User: What is the target, and where does the nanobody sit on it?

Target sequence: MRAGLHRRQALAWLGLAATGVSPPAGAQADGQPPLLSTAPPGDTLPAGWTHQRLPKVERANRYDMVDDAGRRVLRVRSAASASSLVCRVDVDPARTPLLQWQWKVARALAGSDVRSKGGDDYAARLYVFFDLPLERLSFGDRVALQAARALSGADIPAAALCYVWGQAQPAGHTAWNPYTDRVRMVVVDSGDAQATTWRSHTRDLRRDWAEAFGGTAPRLGGFGIGADTDNTGDTAETWFGDLRLVAAP

Starting nanobody: QVQLVESGGGMVQPGGSLRLSCAASGFDISILKLSWVRRAPGKGPEWVSTINPEFGDTSYADSVKGRFTISRDNAKNTLYLQMNSLKPEDTALYYCTASLTDYSDYSDPKYQWWGQGTQVTVSS

The predicted pose of the binder on its target:
Amino acid sequence: MRAGLHRRQALAWLGLAATGVSPPAGAQADGQPPLLSTAPPGDTLPAGWTHQRLPKVERANRYDMVDDAGRRVLRVRSAASASSLVCRVDVDPARTPLLQWQWKVARALAGSDVRSKGGDDYAARLYVFFDLPLERLSFGDRVALQAARALSGADIPAAALCYVWGQAQPAGHTAWNPYTDRVRMVVVDSGDAQATTWRSHTRDLRRDWAEAFGGTAPRLGGFGIGADTDNTGDTAETWFGDLRLVAAP
Amino acid sequence: QVQLVESGGGMVQPGGSLRLSCAASGFDISILKLSWVRRAPGKGPEWVSTINPEFGDTSYADSVKGRFTISRDNAKNTLYLQMNSLKPEDTALYYCTASLTDYSDYSDPKYQWWGQGTQVTVSS
Repeated sequence: MRAGLHRRQALAWLGLAATGVSPPAGAQADGQPPLLSTAPPGDTLPAGWTHQRLPKVERANRYDMVDDAGRRVLRVRSAASASSLVCRVDVDPARTPLLQWQWKVARALAGSDVRSKGGDDYAARLYVFFDLPLERLSFGDRVALQAARALSGADIPAAALCYVWGQAQPAGHTAWNPYTDRVRMVVVDSGDAQATTWRSHTRDLRRDWAEAFGGTAPRLGGFGIGADTDNTGDTAETWFGDLRLVAAP
Repeated sequence: QVQLVESGGGMVQPGGSLRLSCAASGFDISILKLSWVRRAPGKGPEWVSTINPEFGDTSYADSVKGRFTISRDNAKNTLYLQMNSLKPEDTALYYCTASLTDYSDYSDPKYQWWGQGTQVTVSS
């Protein structure tokens, strides 16, 4: 039996759907997440992205659009807080398996540790939500997911990858989230050596899915971006560029 | 498929300059991590410089900082290396290389590409 539903486990399962409102289709919905960079500077959220507060997390992050070296990017400020910006997609990863993005952090979080519940805080993280068909879940997991969807009125993802800027583990390390085996943590940046600089990542979602969950990657259901500081009580300042899905050559 | 073709190598005196080009075809270089790697006689490969996709942040090996400049022209689908204040130690076969993913695993070559190389010789 899995551990009981915890605040972080609820975050992983409910992050996309906690509002009970589907994100609107973005102007950039041709198999791509909506652009962040088209929004004006200020507190107005980019079209197609919704701020999702997390159940039982008192403080939400602040999100705003800023210019950084001539580029319009999303800034996340987290202060003993956690929340996400989320968007919906419906994409076959066989067609565009590669997820590309850029992020920058002011610093890593000293207490960040993918292996511990107390360290489940990140200077930056990116969720990839998959729409795993019910028949690929165990009976117990299927019942739990269907119940959670019914109670929330939302389309809760059954599985996720989570790319993080960590501290305790080096880049390349993977582990199950300490609250759930429905979220695979993937450390892609770690520590302060590359802080204050833009980092570029391109991940093969089919490969990362197969290594974590086995089998064929399901359709992509959405993305969630943010920072987490509510377990450690720390602060973070983080910037995100646009997410892009890319066809394999 | 991605193909990379280097040009611009040649013979030059110490203190001289060369500009290497790497013409890419089969893929948009704006989304590739592009690097120059060199191989001197009797030595293994040495990383020279990288330009990242999208935002274009650059990095350099200590041996070339201040002398070499990596750049790209997305409209021409071409990567460049401007090499100034050349030294005899810069003599090498210079390769353009591209990567589409973060993985360093050579067992997945479909996401990594190399050119054939262009020779740079710095001698009196």

Advisor: The target is a bacterial DUF3047 domain-containing protein. The site is mostly strands, combining polar residues, several arginines and hydrophobic residues such as Leu98, Trp198 and Pro249. All structures and binding effects here are computed predictions, not experimental findings. Numbering is sequential along each chain, and swaps always refer to the binder.

User: How does the first trial fare, with Glu54Gly, Phe55Trp, Thr101Glu and Pro109Asp?

Advisor: It ranks higher and becomes the parent sequence. Binder Trp55 keeps phenylalanine's contacts with target Arg71, Val73, Gln102 and Trp198, and adds Gly241. Gly54 gives up a salt bridge to target Arg244, Glu101 gains one to target Arg207, and position 109 still makes no lasting contact. The pose shifts, and no single swap can be credited.

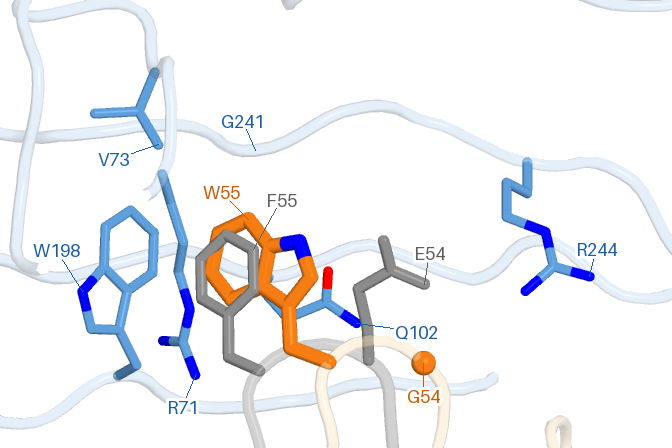
Phe55Trp and Glu54Gly near target Trp198 and Arg244, with old side chains gray, new ones orange and target residues blue. Each close-up shows one of several predicted models, with close polar atoms joined by dashes; some don't hold up in repeat predictions, and the text doesn't count them.

User: What about Ile31Trp, Asp57Gln, Glu101Ile and Asp105Gln?

Advisor: These are predicted to be very damaging. The pose moves, the binder's salt bridges to target Arg71 and Arg207 disappear, and position 31 loses its backbone hydrogen bond to target Gln100. Removing acids probably suits this arginine-rich surface poorly.

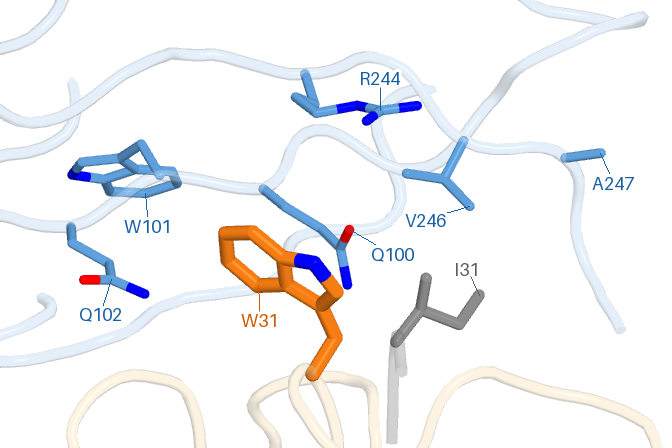
Ile31Trp beside target Gln100, Gln102 and Val246.

User: And Phe27Lys, Trp55Tyr and Asp102Phe?

Advisor: The variant ranks far lower. It has no reliable pose, so its contacts are unknown. Phenylalanine cannot reproduce the side-chain hydrogen bond from binder Asp102 to target His201, which may contribute.

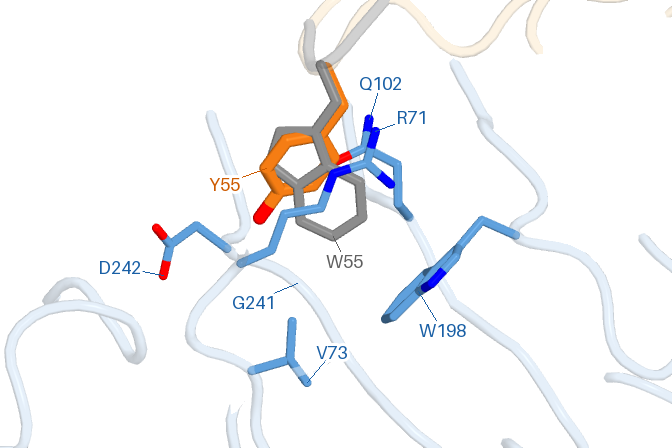
Trp55Tyr laid onto the parent sequence's pose, near target Arg71 and Trp198.

User: What does Ser30Asp do?

Advisor: This swap is predicted to be advantageous and is carried forward. Serine has no stable contact, whereas aspartate forms a salt bridge and a backbone hydrogen bond with target Arg244. That pairing apparently outweighs the lost contact between binder Phe27 and target Ala248.

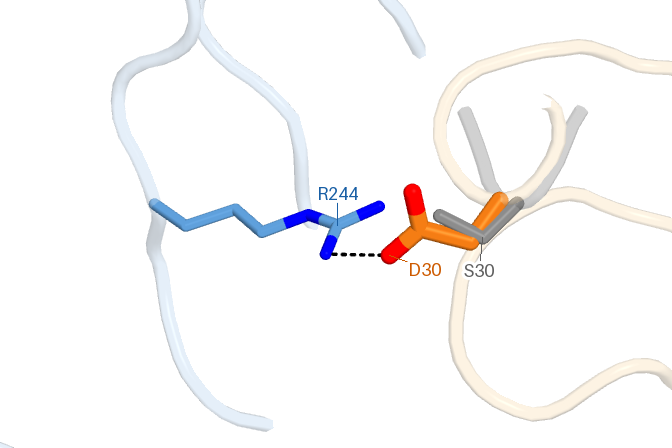
Ser30Asp beside target Arg244.

User: How do Leu100Thr, Tyr103Asn and Tyr106Glu compare?

Advisor: They rank higher, and all join the parent sequence. Binder Thr100 still rests against target Leu98, but loses leucine's contact with Pro249 and backbone hydrogen bond to Thr202. Position 103 leaves target Arg203, and both it and Glu106 only graze target Arg199. The benefit may lie elsewhere: binder Ser104 gains a backbone hydrogen bond to Arg199, while binder Leu32 and Pro53 meet target Pro249 and Gln100, respectively.

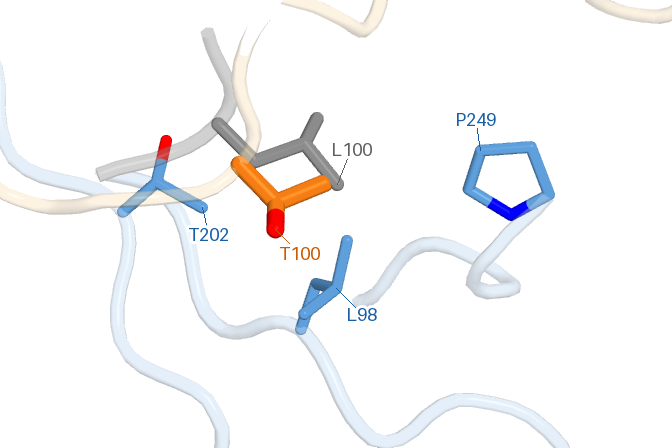
Leu100Thr with target Leu98, Thr202 and Pro249.

User: What happens with Asn52Asp, Gly54Phe, Asp57Thr and Trp113Tyr?

Advisor: The set is predicted to be severely damaging, and the binder cannot be placed with confidence. One possible cause is that Thr57 lacks the charge that pairs with target Arg71.

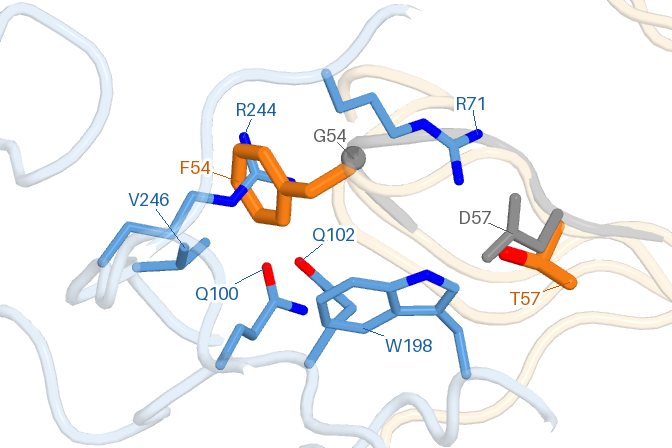
Gly54Phe and Asp57Thr overlaid on the parent sequence's pose, near target Arg71 and Arg244.

User: And Asp30Trp, Ile31Thr, Asp57Tyr and Asp102Asn?

Advisor: This trial ranks much lower, with no dependable structure to inspect. It removes the acids that pair with target Arg244, Arg71 and Arg203, so lost charge complementarity is a plausible explanation.

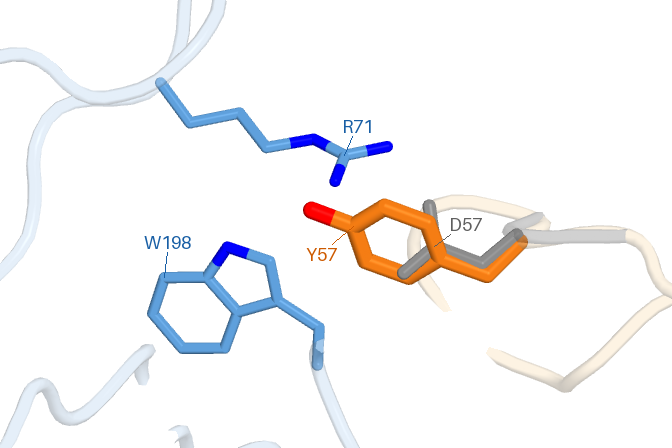
Asp57Tyr placed on the parent sequence's pose, beside target Arg71 and Trp198.

User: What comes of Gly54Phe, Trp55Phe, Lys110Arg and Trp113Tyr?

Advisor: Together they rank far lower. Binder Phe54 lies against target Gln100 and Arg244, while binder Asp30 and Asp57 lose their salt bridges. Phe55 lacks tryptophan's contacts with target Val73 and Gly241, and Tyr113 only brushes target Pro249. Bulk at 54 may disturb the neighboring charge pairs.

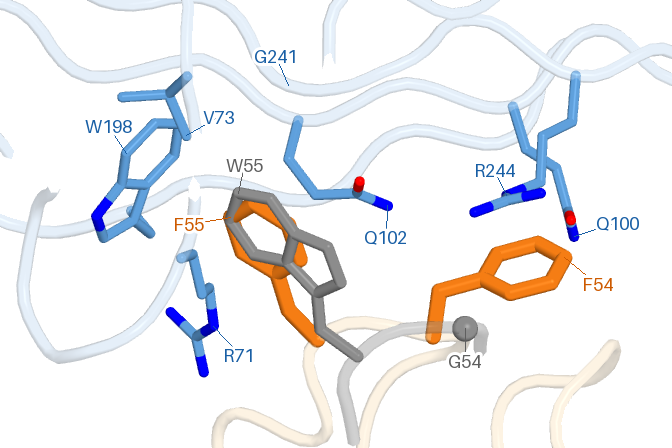
Trp55Phe and Gly54Phe among target Arg71, Gln100, Trp198 and Arg244.

User: How about Gly26Met, Pro53Thr, Thr100Trp and Asp102Thr?

Advisor: The predicted effect is strongly damaging. Binder Trp100 adds contacts with target Thr202 and Pro249, but Thr102 loses the salt bridge to target Arg203 and the hydrogen bond to His201. Binder Ser104 also releases target Arg199. The extra packing seems not to repay these polar losses.

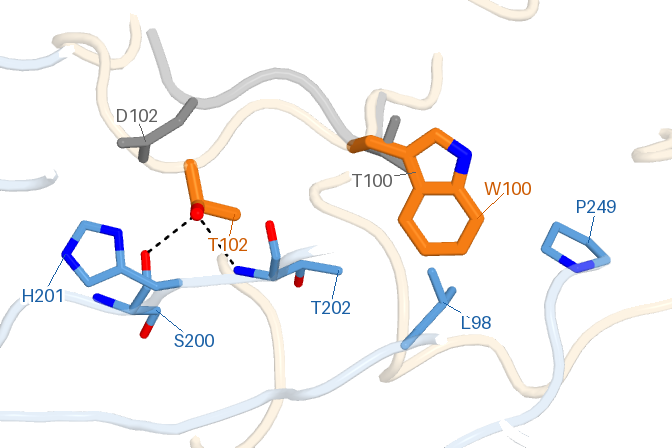
Asp102Thr and Thr100Trp near target Leu98, His201 and Thr202, with the old binder laid onto the new pose.

User: What does Thr100Leu do alone?

Advisor: It ranks lower. Leucine regains target Pro249, but binder Pro53, Ser104 and Trp113 lose their respective contacts with target Gln100, Arg199 and Pro249. The smaller threonine may let the surrounding loops settle better.

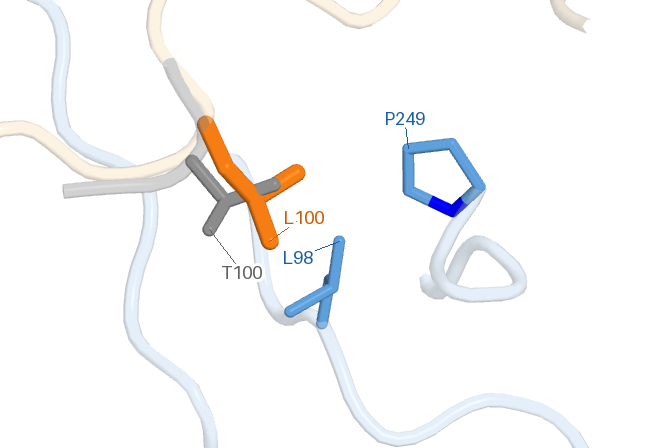
Thr100Leu beside target Leu98 and Pro249.

User: And Gly54Glu?

Advisor: That swap is predicted to be damaging. Glycine scarcely reaches target Arg244, whereas glutamate forms a salt bridge with it. However, binder Asp30 loses its bonds to that arginine, and Asp57 loses its bridge to target Arg71. The new acid appears to compete with Asp30 for one partner.

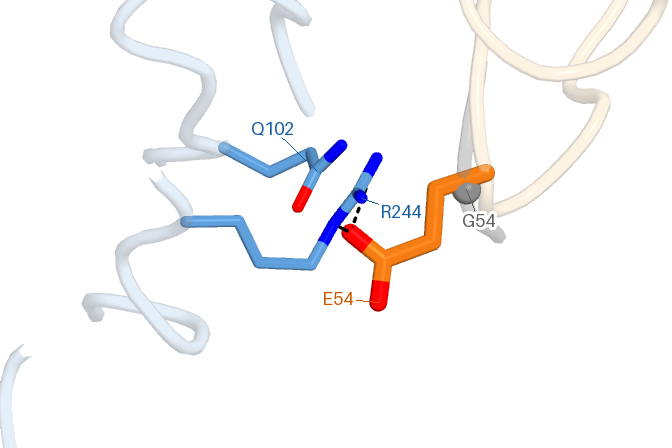
Gly54Glu near target Gln102 and Arg244.

User: Where do Leu32Ile, Pro53Leu and Thr100Ile land?

Advisor: They rank far below the parent sequence. The original residues touch target Pro249, Gln100 and Leu98, respectively, but the variant's placement is too uncertain for contacts to explain the drop.

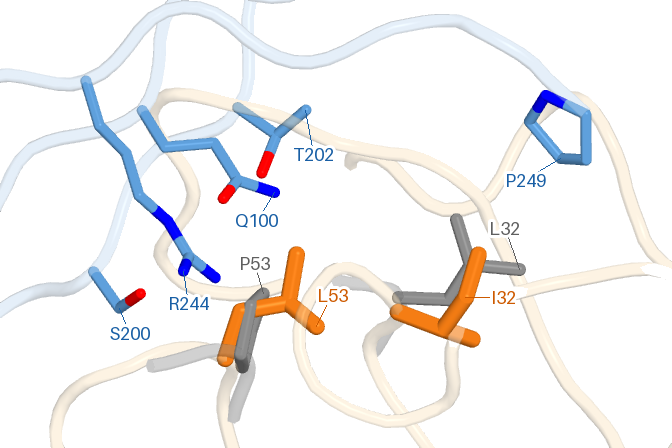
Pro53Leu and Leu32Ile superimposed on the parent sequence's pose, near target Gln100 and Pro249.

User: What about Trp55Phe, Asp57Thr, Thr100Leu and Glu101Thr?

Advisor: This combination ranks lower. In a shifted pose, binder Phe55 keeps tryptophan's partners and Leu100 regains a backbone hydrogen bond to target Thr202. The salt bridges to target Arg71 and Arg207 are gone, which may contribute, as may leucine, already unfavorable alone.

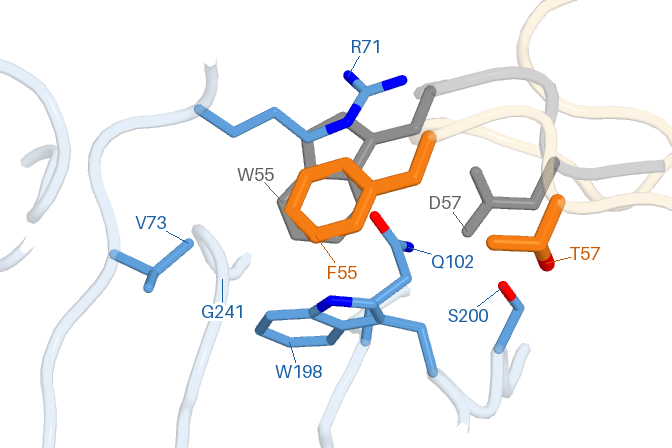
Trp55Phe and Asp57Thr with target Arg71, Trp198 and Ser200.

User: And Asn52Asp, Trp55Phe, Asp57Ser and Ser104Pro?

Advisor: They are predicted to be highly damaging. Binder Asp52 still touches target Ser200, but the pose changes, Ser57 loses the bridge to target Arg71, and binder Asp102 loses its bridge to Arg203. Position 104's backbone hydrogen bond to target Arg199 also vanishes, perhaps because proline constrains the loop and has no amide hydrogen.

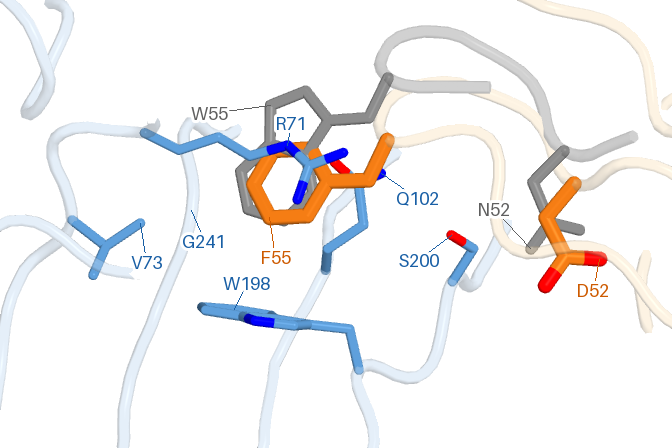
Trp55Phe and Asn52Asp near target Arg71, Trp198 and Ser200.

User: Which design ranks highest overall?

Advisor: The parent sequence from the fifth trial, which ranks far higher than the start and has a confidently predicted interface. It carries Ser30Asp, Glu54Gly, Phe55Trp, Leu100Thr, Thr101Glu, Tyr103Asn, Tyr106Glu and Pro109Asp.

Its sequence: QVQLVESGGGMVQPGGSLRLSCAASGFDIDILKLSWVRRAPGKGPEWVSTINPGWGDTSYADSVKGRFTISRDNAKNTLYLQMNSLKPEDTALYYCTASTEDNSDESDDKYQWWGQGTQVTVSS

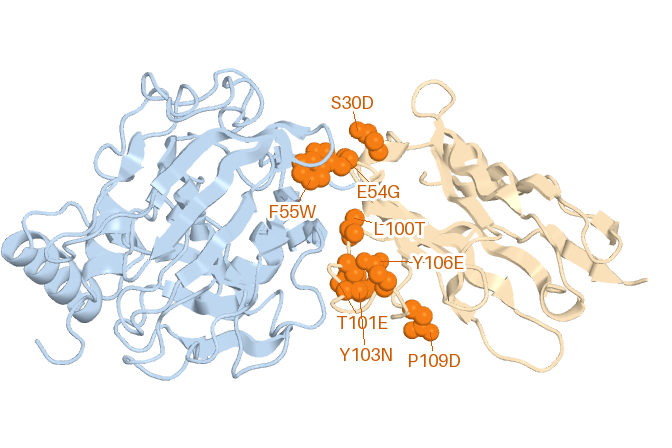
The whole final complex, target pale blue and binder pale orange, with side chains that differ from the start as orange spheres.

User: What does this target want from a binder?

Advisor: The predictions favor acids that each have their own arginine: binder Asp30, Asp57, Glu101 and Asp102 opposite target Arg244, Arg71, Arg207 and Arg203, respectively. Of these, only Asp30 is tested alone.

They also favor a large aromatic at binder position 55, against target Val73 and Trp198, and hydrophobic residues at 32 and 113 around target Pro249. Backbone hydrogen bonds link binder Ile31, Asp102 and Ser104 to the target's strands. Small residues suit two binder positions, with glycine ranking above glutamate at 54 and threonine above leucine at 100.

The predictions argue against removing the paired acids, adding a rival acid beside target Arg244, or enlarging positions 54 and 100, where a new contact can come at the expense of existing ones.